Reshaping a nanobody against quinol monooxygenase YgiN

The target was YgiN, a small quinol monooxygenase from Pseudomonadota. Its binding site combined hydrophobic side chains from strands and helices with an acidic loop and the edge of a strand. All structures and outcomes here were computed, and none was tested in the laboratory.

Target sequence: MTIIVAGKLLLKAGMREEFIEKSIPAILLARQNKACVDFSVSPDSVDANRVNIFEQWTTEEALTKFRDSGPESDTLSMVEVVDIKEFTL

Starting nanobody: QVKLQESGGGLVQPGESLTLSCAVSVRLDIQWIYGWYRQAPGKQREMVASIAGFNLRAYLDSVKGRFTVSRDNTKNTVKLQMNSLKPEDTAIYYCNAFLRSEDGRLDYWGQGTQVTVSS

Co-folded model of the target and the binder:
Amino acid sequence: MTIIVAGKLLLKAGMREEFIEKSIPAILLARQNKACVDFSVSPDSVDANRVNIFEQWTTEEALTKFRDSGPESDTLSMVEVVDIKEFTL
Amino acid sequence: QVKLQESGGGLVQPGESLTLSCAVSVRLDIQWIYGWYRQAPGKQREMVASIAGFNLRAYLDSVKGRFTVSRDNTKNTVKLQMNSLKPEDTAIYYCNAFLRSEDGRLDYWGQGTQVTVSS
């Protein structure tokens, strides 16, 4: 099973660098998970207030456990738009 | 179509703890943001805590360190752990699920549960 999570977050002006920095613990933990093929939070090359999300997981169980129990970040106040989708291949 | 049902409210003494739970009738995808809001008599409704799909959270400053929001996707529930409760935390607490997209905002609200901290 292949699960792709991909899309964008639009952030409040000036928050992107801090948002990415505070996301690093979750990225590192996800990349250590054997069911996580890849996990990235990347700045967009055109829109300074946008980050691009890409995750690839081998099981829905591992993805769900990570979302429920992974490192907490107090960064949701920085986010104005969530445009992320989940695809099962 | 989405129904939210709060439980766990009640009357407590200052310094005590409560856990609020919100049952969500259907699984919502990763774009949805869950929130806990409260409204005290004579005041405007305020966001207390919110959670989105990447373990992203936000908290009202006055509850930071005392309240914790969490979700359990297998049970379709969102929880608010409230520790070190104070009389000023007395309010009706509402569960909310919303989309915040470029096309606008869509909200679903629960009916609310009363939390009373004796003074």

Residues are numbered sequentially along each chain, not by an antibody scheme. At the start, the binder's CDR2 ran along target residues Glu72 to Ser77, CDR1 lay against Arg67, Leu76 and Ile84, and CDR3 paired its backbone with Val82. Each variant was compared with its parent, the best design up to that point.

The first variant combined p.Ile33Leu in CDR1 with p.Arg57Thr in CDR2 and was predicted to bind better. Leu33 kept isoleucine's contact with the target's Leu76 and also reached Val82. Thr57 traded arginine's salt bridge to target Glu72 for a hydrogen bond, added another to the backbone of Ser73, and preserved the backbone pairing with Ser73, Thr75 and Leu76. Either swap could have supplied the gain, and both were carried forward.

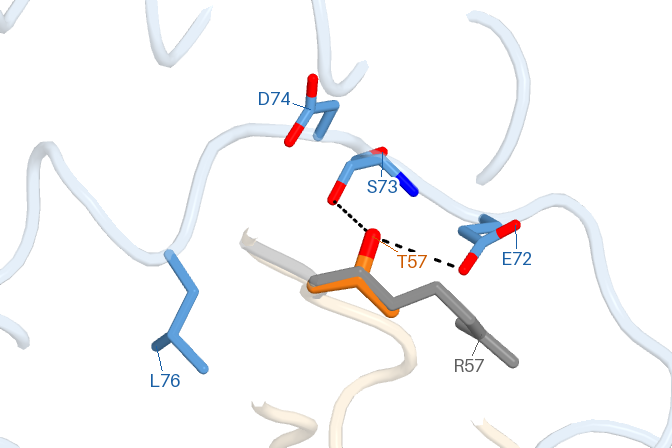
The p.Arg57Thr swap beside target Glu72, Ser73, Asp74 and Leu76, with the old side chain gray, the new one orange and target residues blue. Each close-up shows one of several predicted models, with close polar atoms joined by dashes; the discussion ignores those that don't recur across predictions.

With p.Arg100Val in CDR3, the predicted effect was positive. Arginine had lain against the target's Glu80 and hydrogen-bonded to the backbone of Val79. Valine gave up that bond but packed against Glu80, Val81 and Val82, keeping the backbone pairing with Val82. A compact, branched side chain favors strand geometry and probably suited these greasy neighbors. This variant became the parent.

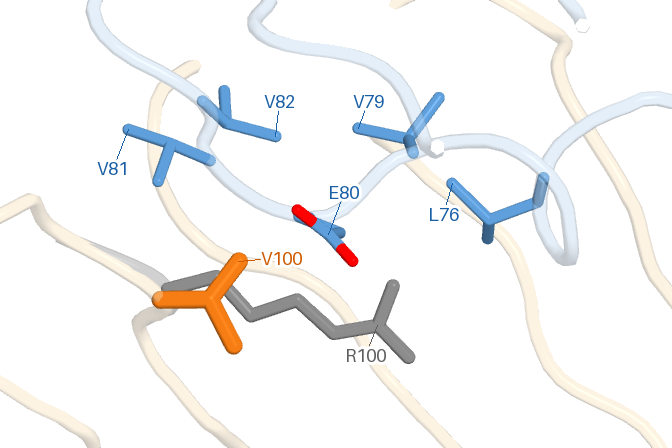
The p.Arg100Val swap with target Leu76 and Val79 to Val82.

The CDR1 swap p.Ile30Val was predicted to bind about as well as the parent. Valine touched the same target residues, Arg67, Ile84 and Lys85, so isoleucine's extra carbon seemed to add little. The parent was kept.

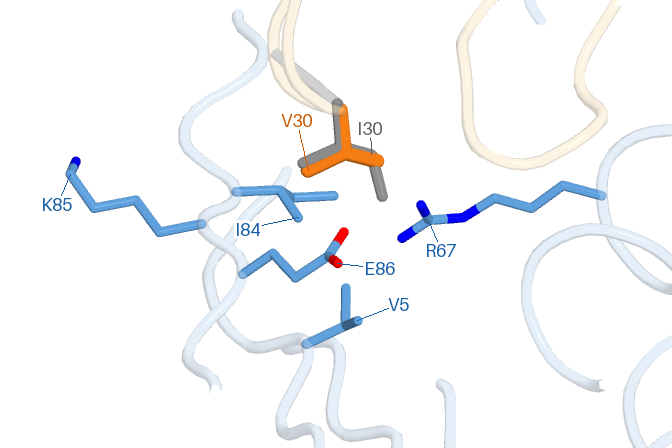
The p.Ile30Val swap near target Arg67, Ile84 and Lys85.

Pairing p.Ile30Leu with p.Leu56Val gave a variant predicted to bind much more weakly. Leu30 held on to the target's Arg67 but left Ile84 and Lys85 for Val5 and Glu86. In CDR2, the shorter Val56 still met target Leu76 but no longer reached Phe19. Either loss of hydrophobic packing might have mattered, and the pair was dropped.

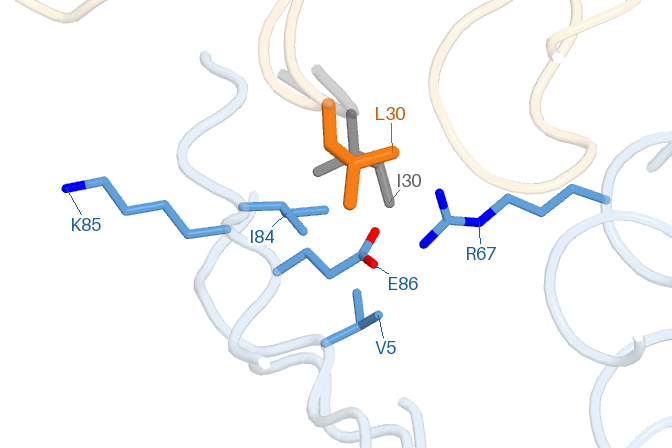
The p.Ile30Leu swap among target Val5, Arg67, Ile84, Lys85 and Glu86.

When p.Ile30Leu came with p.Phe54Asn, the predicted effect was strongly negative. The nanobody could not be placed reliably, so its new contacts were unknown. In the parent, Phe54 of CDR2 had rested on the target's Leu9, Val82 and Ile84, a nonpolar patch that a small amide would be expected to cover poorly. Leu30 could also have contributed, and neither swap was kept.

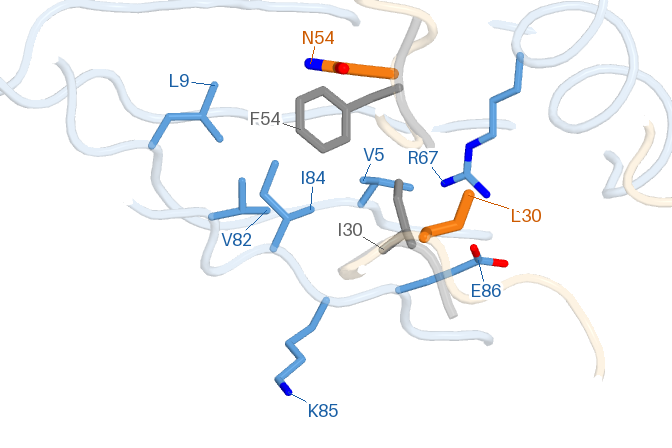
The p.Ile30Leu and p.Phe54Asn variant laid onto the parent's pose, near target Leu9, Arg67, Val82 and Ile84.

On its own, p.Leu56His was predicted to bind far worse. Histidine retained leucine's contacts with target Phe19 and Leu76, added packing on Thr75, and hydrogen-bonded to Ser73 and Thr75, so the contacts alone did not explain the result. Burying a polar ring among hydrophobic residues may have cost more than those bonds returned. Leu56 stayed.

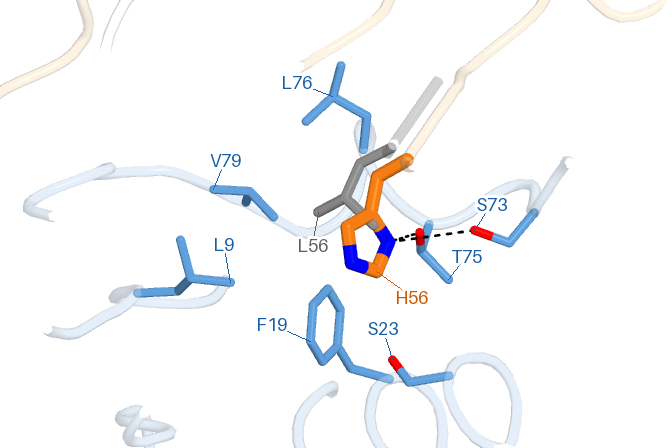
The p.Leu56His swap with target Phe19, Ser73, Thr75 and Leu76.

A variant carrying p.Ser50Glu and p.Thr57Pro in CDR2 was predicted to bind much more weakly. Glu50, like the serine, only grazed the target's Leu76. Pro57 lost the backbone pairing with target Ser73, Thr75 and Leu76. The binder shifted, parting its Leu33 from Val82 and its Asn55 from the backbone of Phe66 and Arg67. Proline lacks an amide hydrogen and was the likelier cause, although added negative charge near an acidic site could have hurt too. Both swaps were discarded.

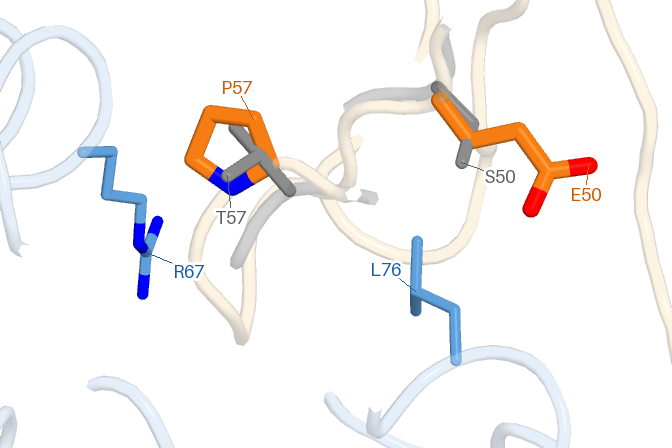
The p.Thr57Pro and p.Ser50Glu swaps, with the parent laid onto the new pose, near target Arg67 and Leu76.

For p.Leu33Val, the predicted effect was large and negative. The shorter side chain scarcely reached target Leu76 and Val82, and the binder's Phe54 moved off Leu9, Val82 and Ile84 toward Phe39. Leucine's reach apparently helped seat the surrounding hydrophobic cluster, and it was retained.

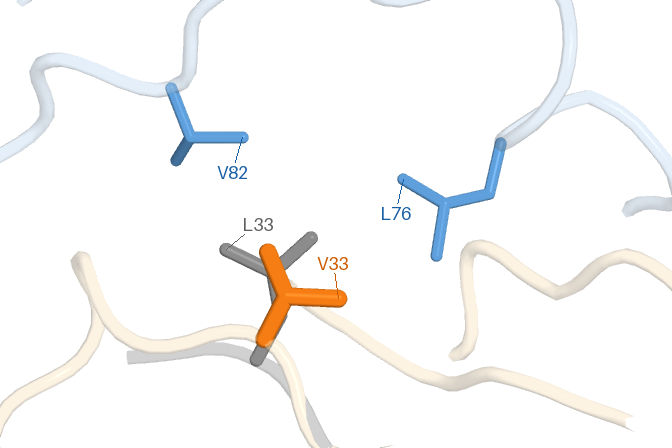
The p.Leu33Val swap facing target Leu76 and Val82.

Together, p.Thr57Asn and p.Val100Ile left predicted binding essentially unchanged. Asn57 still packed on the target's Glu72 and hydrogen-bonded along Ser73 to Leu76, though the binder's Asn55 lost its bonds to the backbone of Phe66 and Arg67. Ile100 exchanged target Val81 for Val79 and stayed paired with Val82. Backbone bonding survived at both swapped positions, which may explain the tolerance. The parent remained in place.

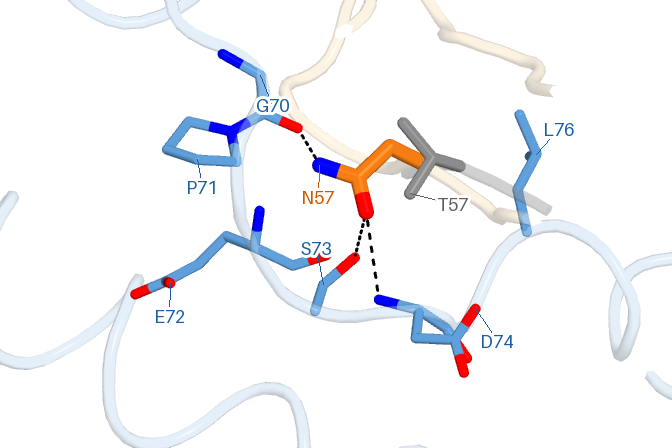
The p.Thr57Asn swap along target Gly70 to Asp74 and Leu76.

The variant with p.Val100Tyr was predicted to bind far worse. Tyrosine touched only the target's Glu80, losing both the packing on Val81 and Val82 and the backbone bond to Val82. The rigid ring was probably too bulky to let the two backbones meet, whereas the long but flexible arginine had allowed it. Val100 was kept.

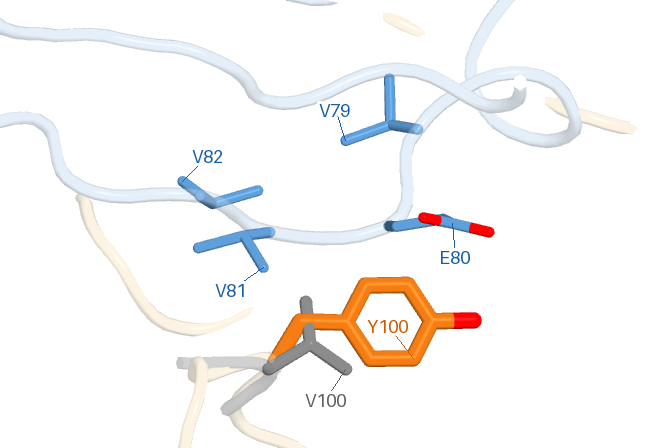
The p.Val100Tyr swap beside target Val79 to Val82.

With p.Gly53Ile in CDR2, the nanobody was predicted to bind more tightly. Glycine had only brushed the target's Arg67. The new isoleucine took over the patch of Leu9, Val82 and Ile84 from the binder's Phe54, which moved onto target Ser23, Ala26 and Phe39. The gain plausibly came from filling more of the hydrophobic site, with neighboring side chains now covering different parts of it. This variant became the parent.

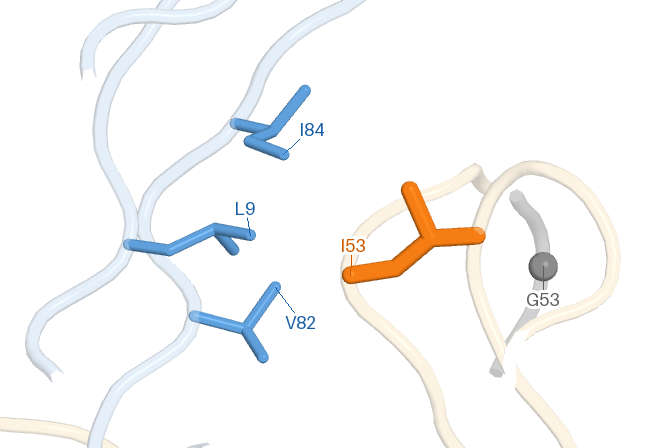
The p.Gly53Ile swap against target Leu9, Val82 and Ile84.

Made alone in this parent, p.Val100Ile had no clear predicted effect. Isoleucine kept valine's contacts with target Val81 and Val82, including the backbone bond, and added Val79 and Glu80. The wider footprint brought no evident advantage, so valine stayed.

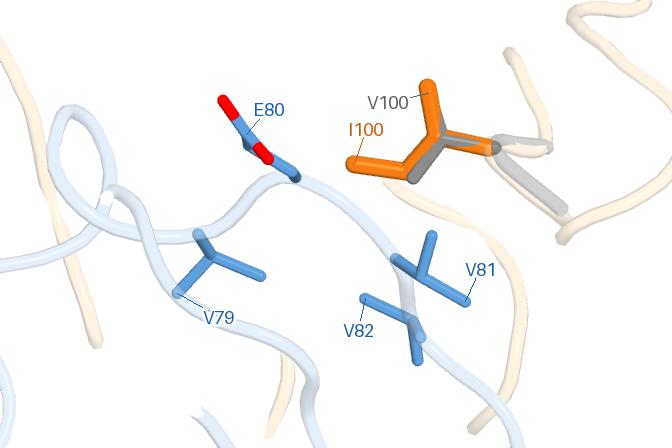
The p.Val100Ile swap with target Val79 to Val82.

The combination of p.Leu33Phe and p.Phe54Thr was predicted to bind much worse. No trustworthy pose emerged. In the parent, Leu33 had fitted against target Leu76 and Val82, while Phe54 lay among Ser23, Ala26, Phe39, Val41 and Phe66. A ring might have crowded the first spot, and threonine might have left the second underfilled. Their effects could not be separated, and neither was adopted.

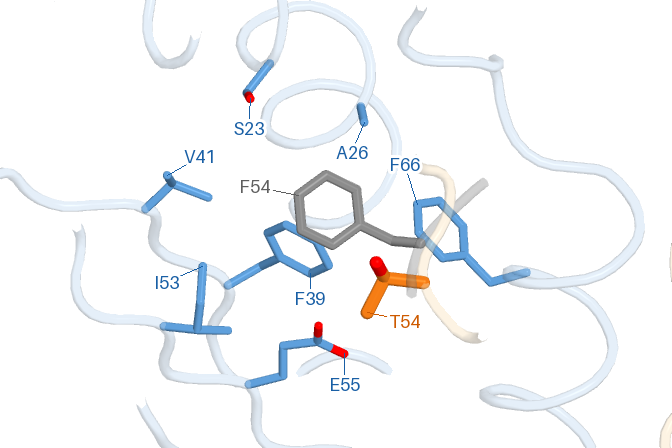
The p.Phe54Thr swap with target residues including Ser23, Ala26, Phe39, Val41 and Phe66.

The predicted effect of p.Leu33Asn was strongly negative. Asparagine lost the target's Leu76 and hardly met Val82. The binder's Ile53 also let go of Leu9 and Val82, while its Phe54 left Ser23 and picked up the target's Ile53 and Glu55. Since asparagine is close to leucine in shape, the position appeared to need nonpolar character as well as reach. Leu33 remained.

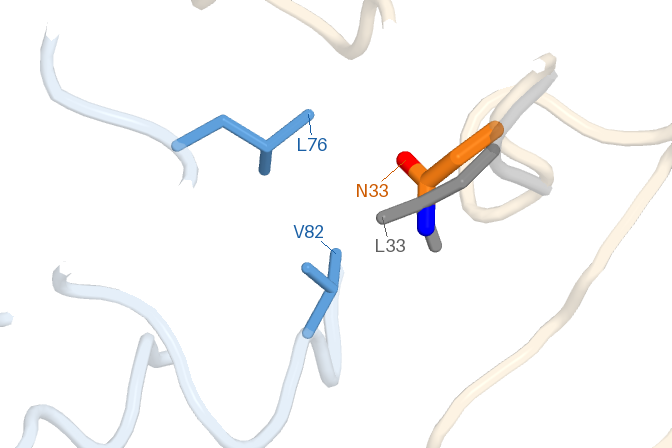
The p.Leu33Asn swap near target Leu76 and Val82.

A variant joining p.Ile30Arg with p.Tyr59Ser was predicted to bind far more weakly. Arg30 formed salt bridges with target Glu60 and Glu86, packed on Leu63 and hydrogen-bonded to Thr64, but it abandoned Ile84 and Lys85 and put a positive charge near Arg67. In CDR2, Ser59 lost tyrosine's hydrogen bond to target Glu72 and only skimmed Asp74. The binder's Ile53 again slipped off Leu9 and Val82. The new salt bridges apparently could not offset these losses, though the blame could not be assigned to one swap. The parent was unchanged.

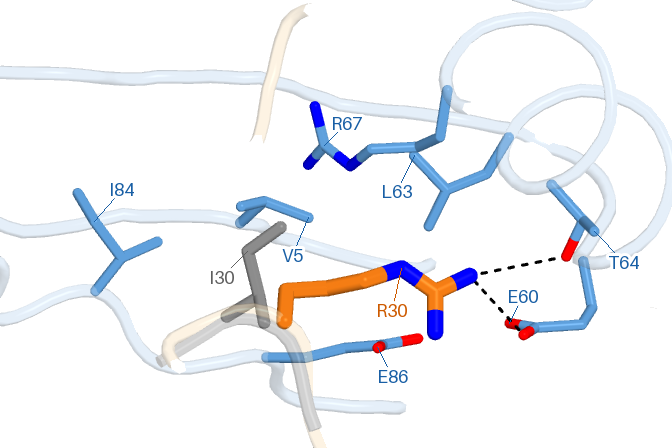
The p.Ile30Arg swap among target Glu60, Leu63, Thr64, Arg67, Ile84 and Glu86.

With p.Arg27Lys in CDR1, predicted binding was about the same. Lysine preserved the salt bridge to the target's Glu60, suggesting that either positive side chain could serve. Arg27 was retained.

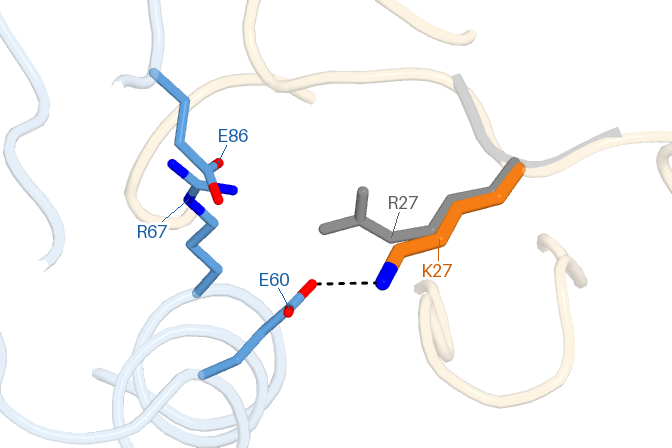
The p.Arg27Lys swap near target Glu60, Arg67 and Glu86.

The best design overall carried p.Ile33Leu, p.Gly53Ile, p.Arg57Thr and p.Arg100Val. It was predicted to bind far better than the starting nanobody, and its interface was modelled with confidence.

Final nanobody: QVKLQESGGGLVQPGESLTLSCAVSVRLDIQWLYGWYRQAPGKQREMVASIAIFNLTAYLDSVKGRFTVSRDNTKNTVKLQMNSLKPEDTAIYYCNAFLVSEDGRLDYWGQGTQVTVSS

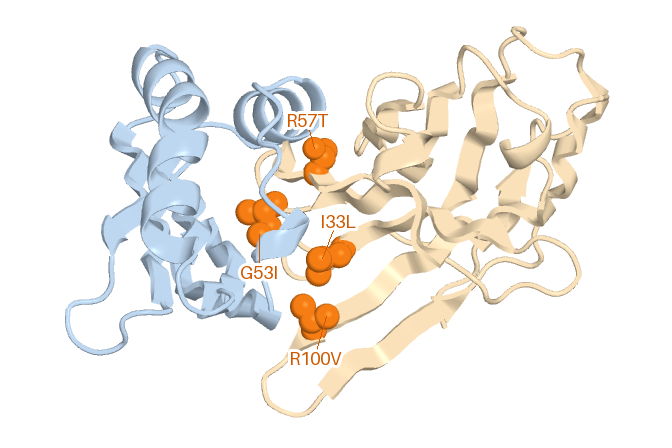
The final complex, with the target pale blue, the binder pale orange and side chains that differ from the start shown as orange spheres.

Against this target, the predictions favored a well-filled hydrophobic center. Binder position 33 suited leucine against target Leu76 and Val82, position 53 suited isoleucine against Leu9, Val82 and Ile84, and position 56 suited leucine against Phe19 and Leu76. Phenylalanine at 54 sat beside target Phe39 and Phe66, although it was only ever replaced alongside another swap.

The predictions also favored backbone pairing on both flanks: threonine, or perhaps asparagine, at binder position 57 along the target's Ser73 to Leu76, and valine or isoleucine at 100 against Val82. Toward the rim, isoleucine or valine served at 30, and arginine or lysine at 27. They disfavored a shorter or polar side chain at 33, histidine at 56, tyrosine at 100 and probably proline at 57. Added hydrogen bonds and salt bridges did not rescue predicted binding when they came with a more polar center or disturbed hydrophobic packing.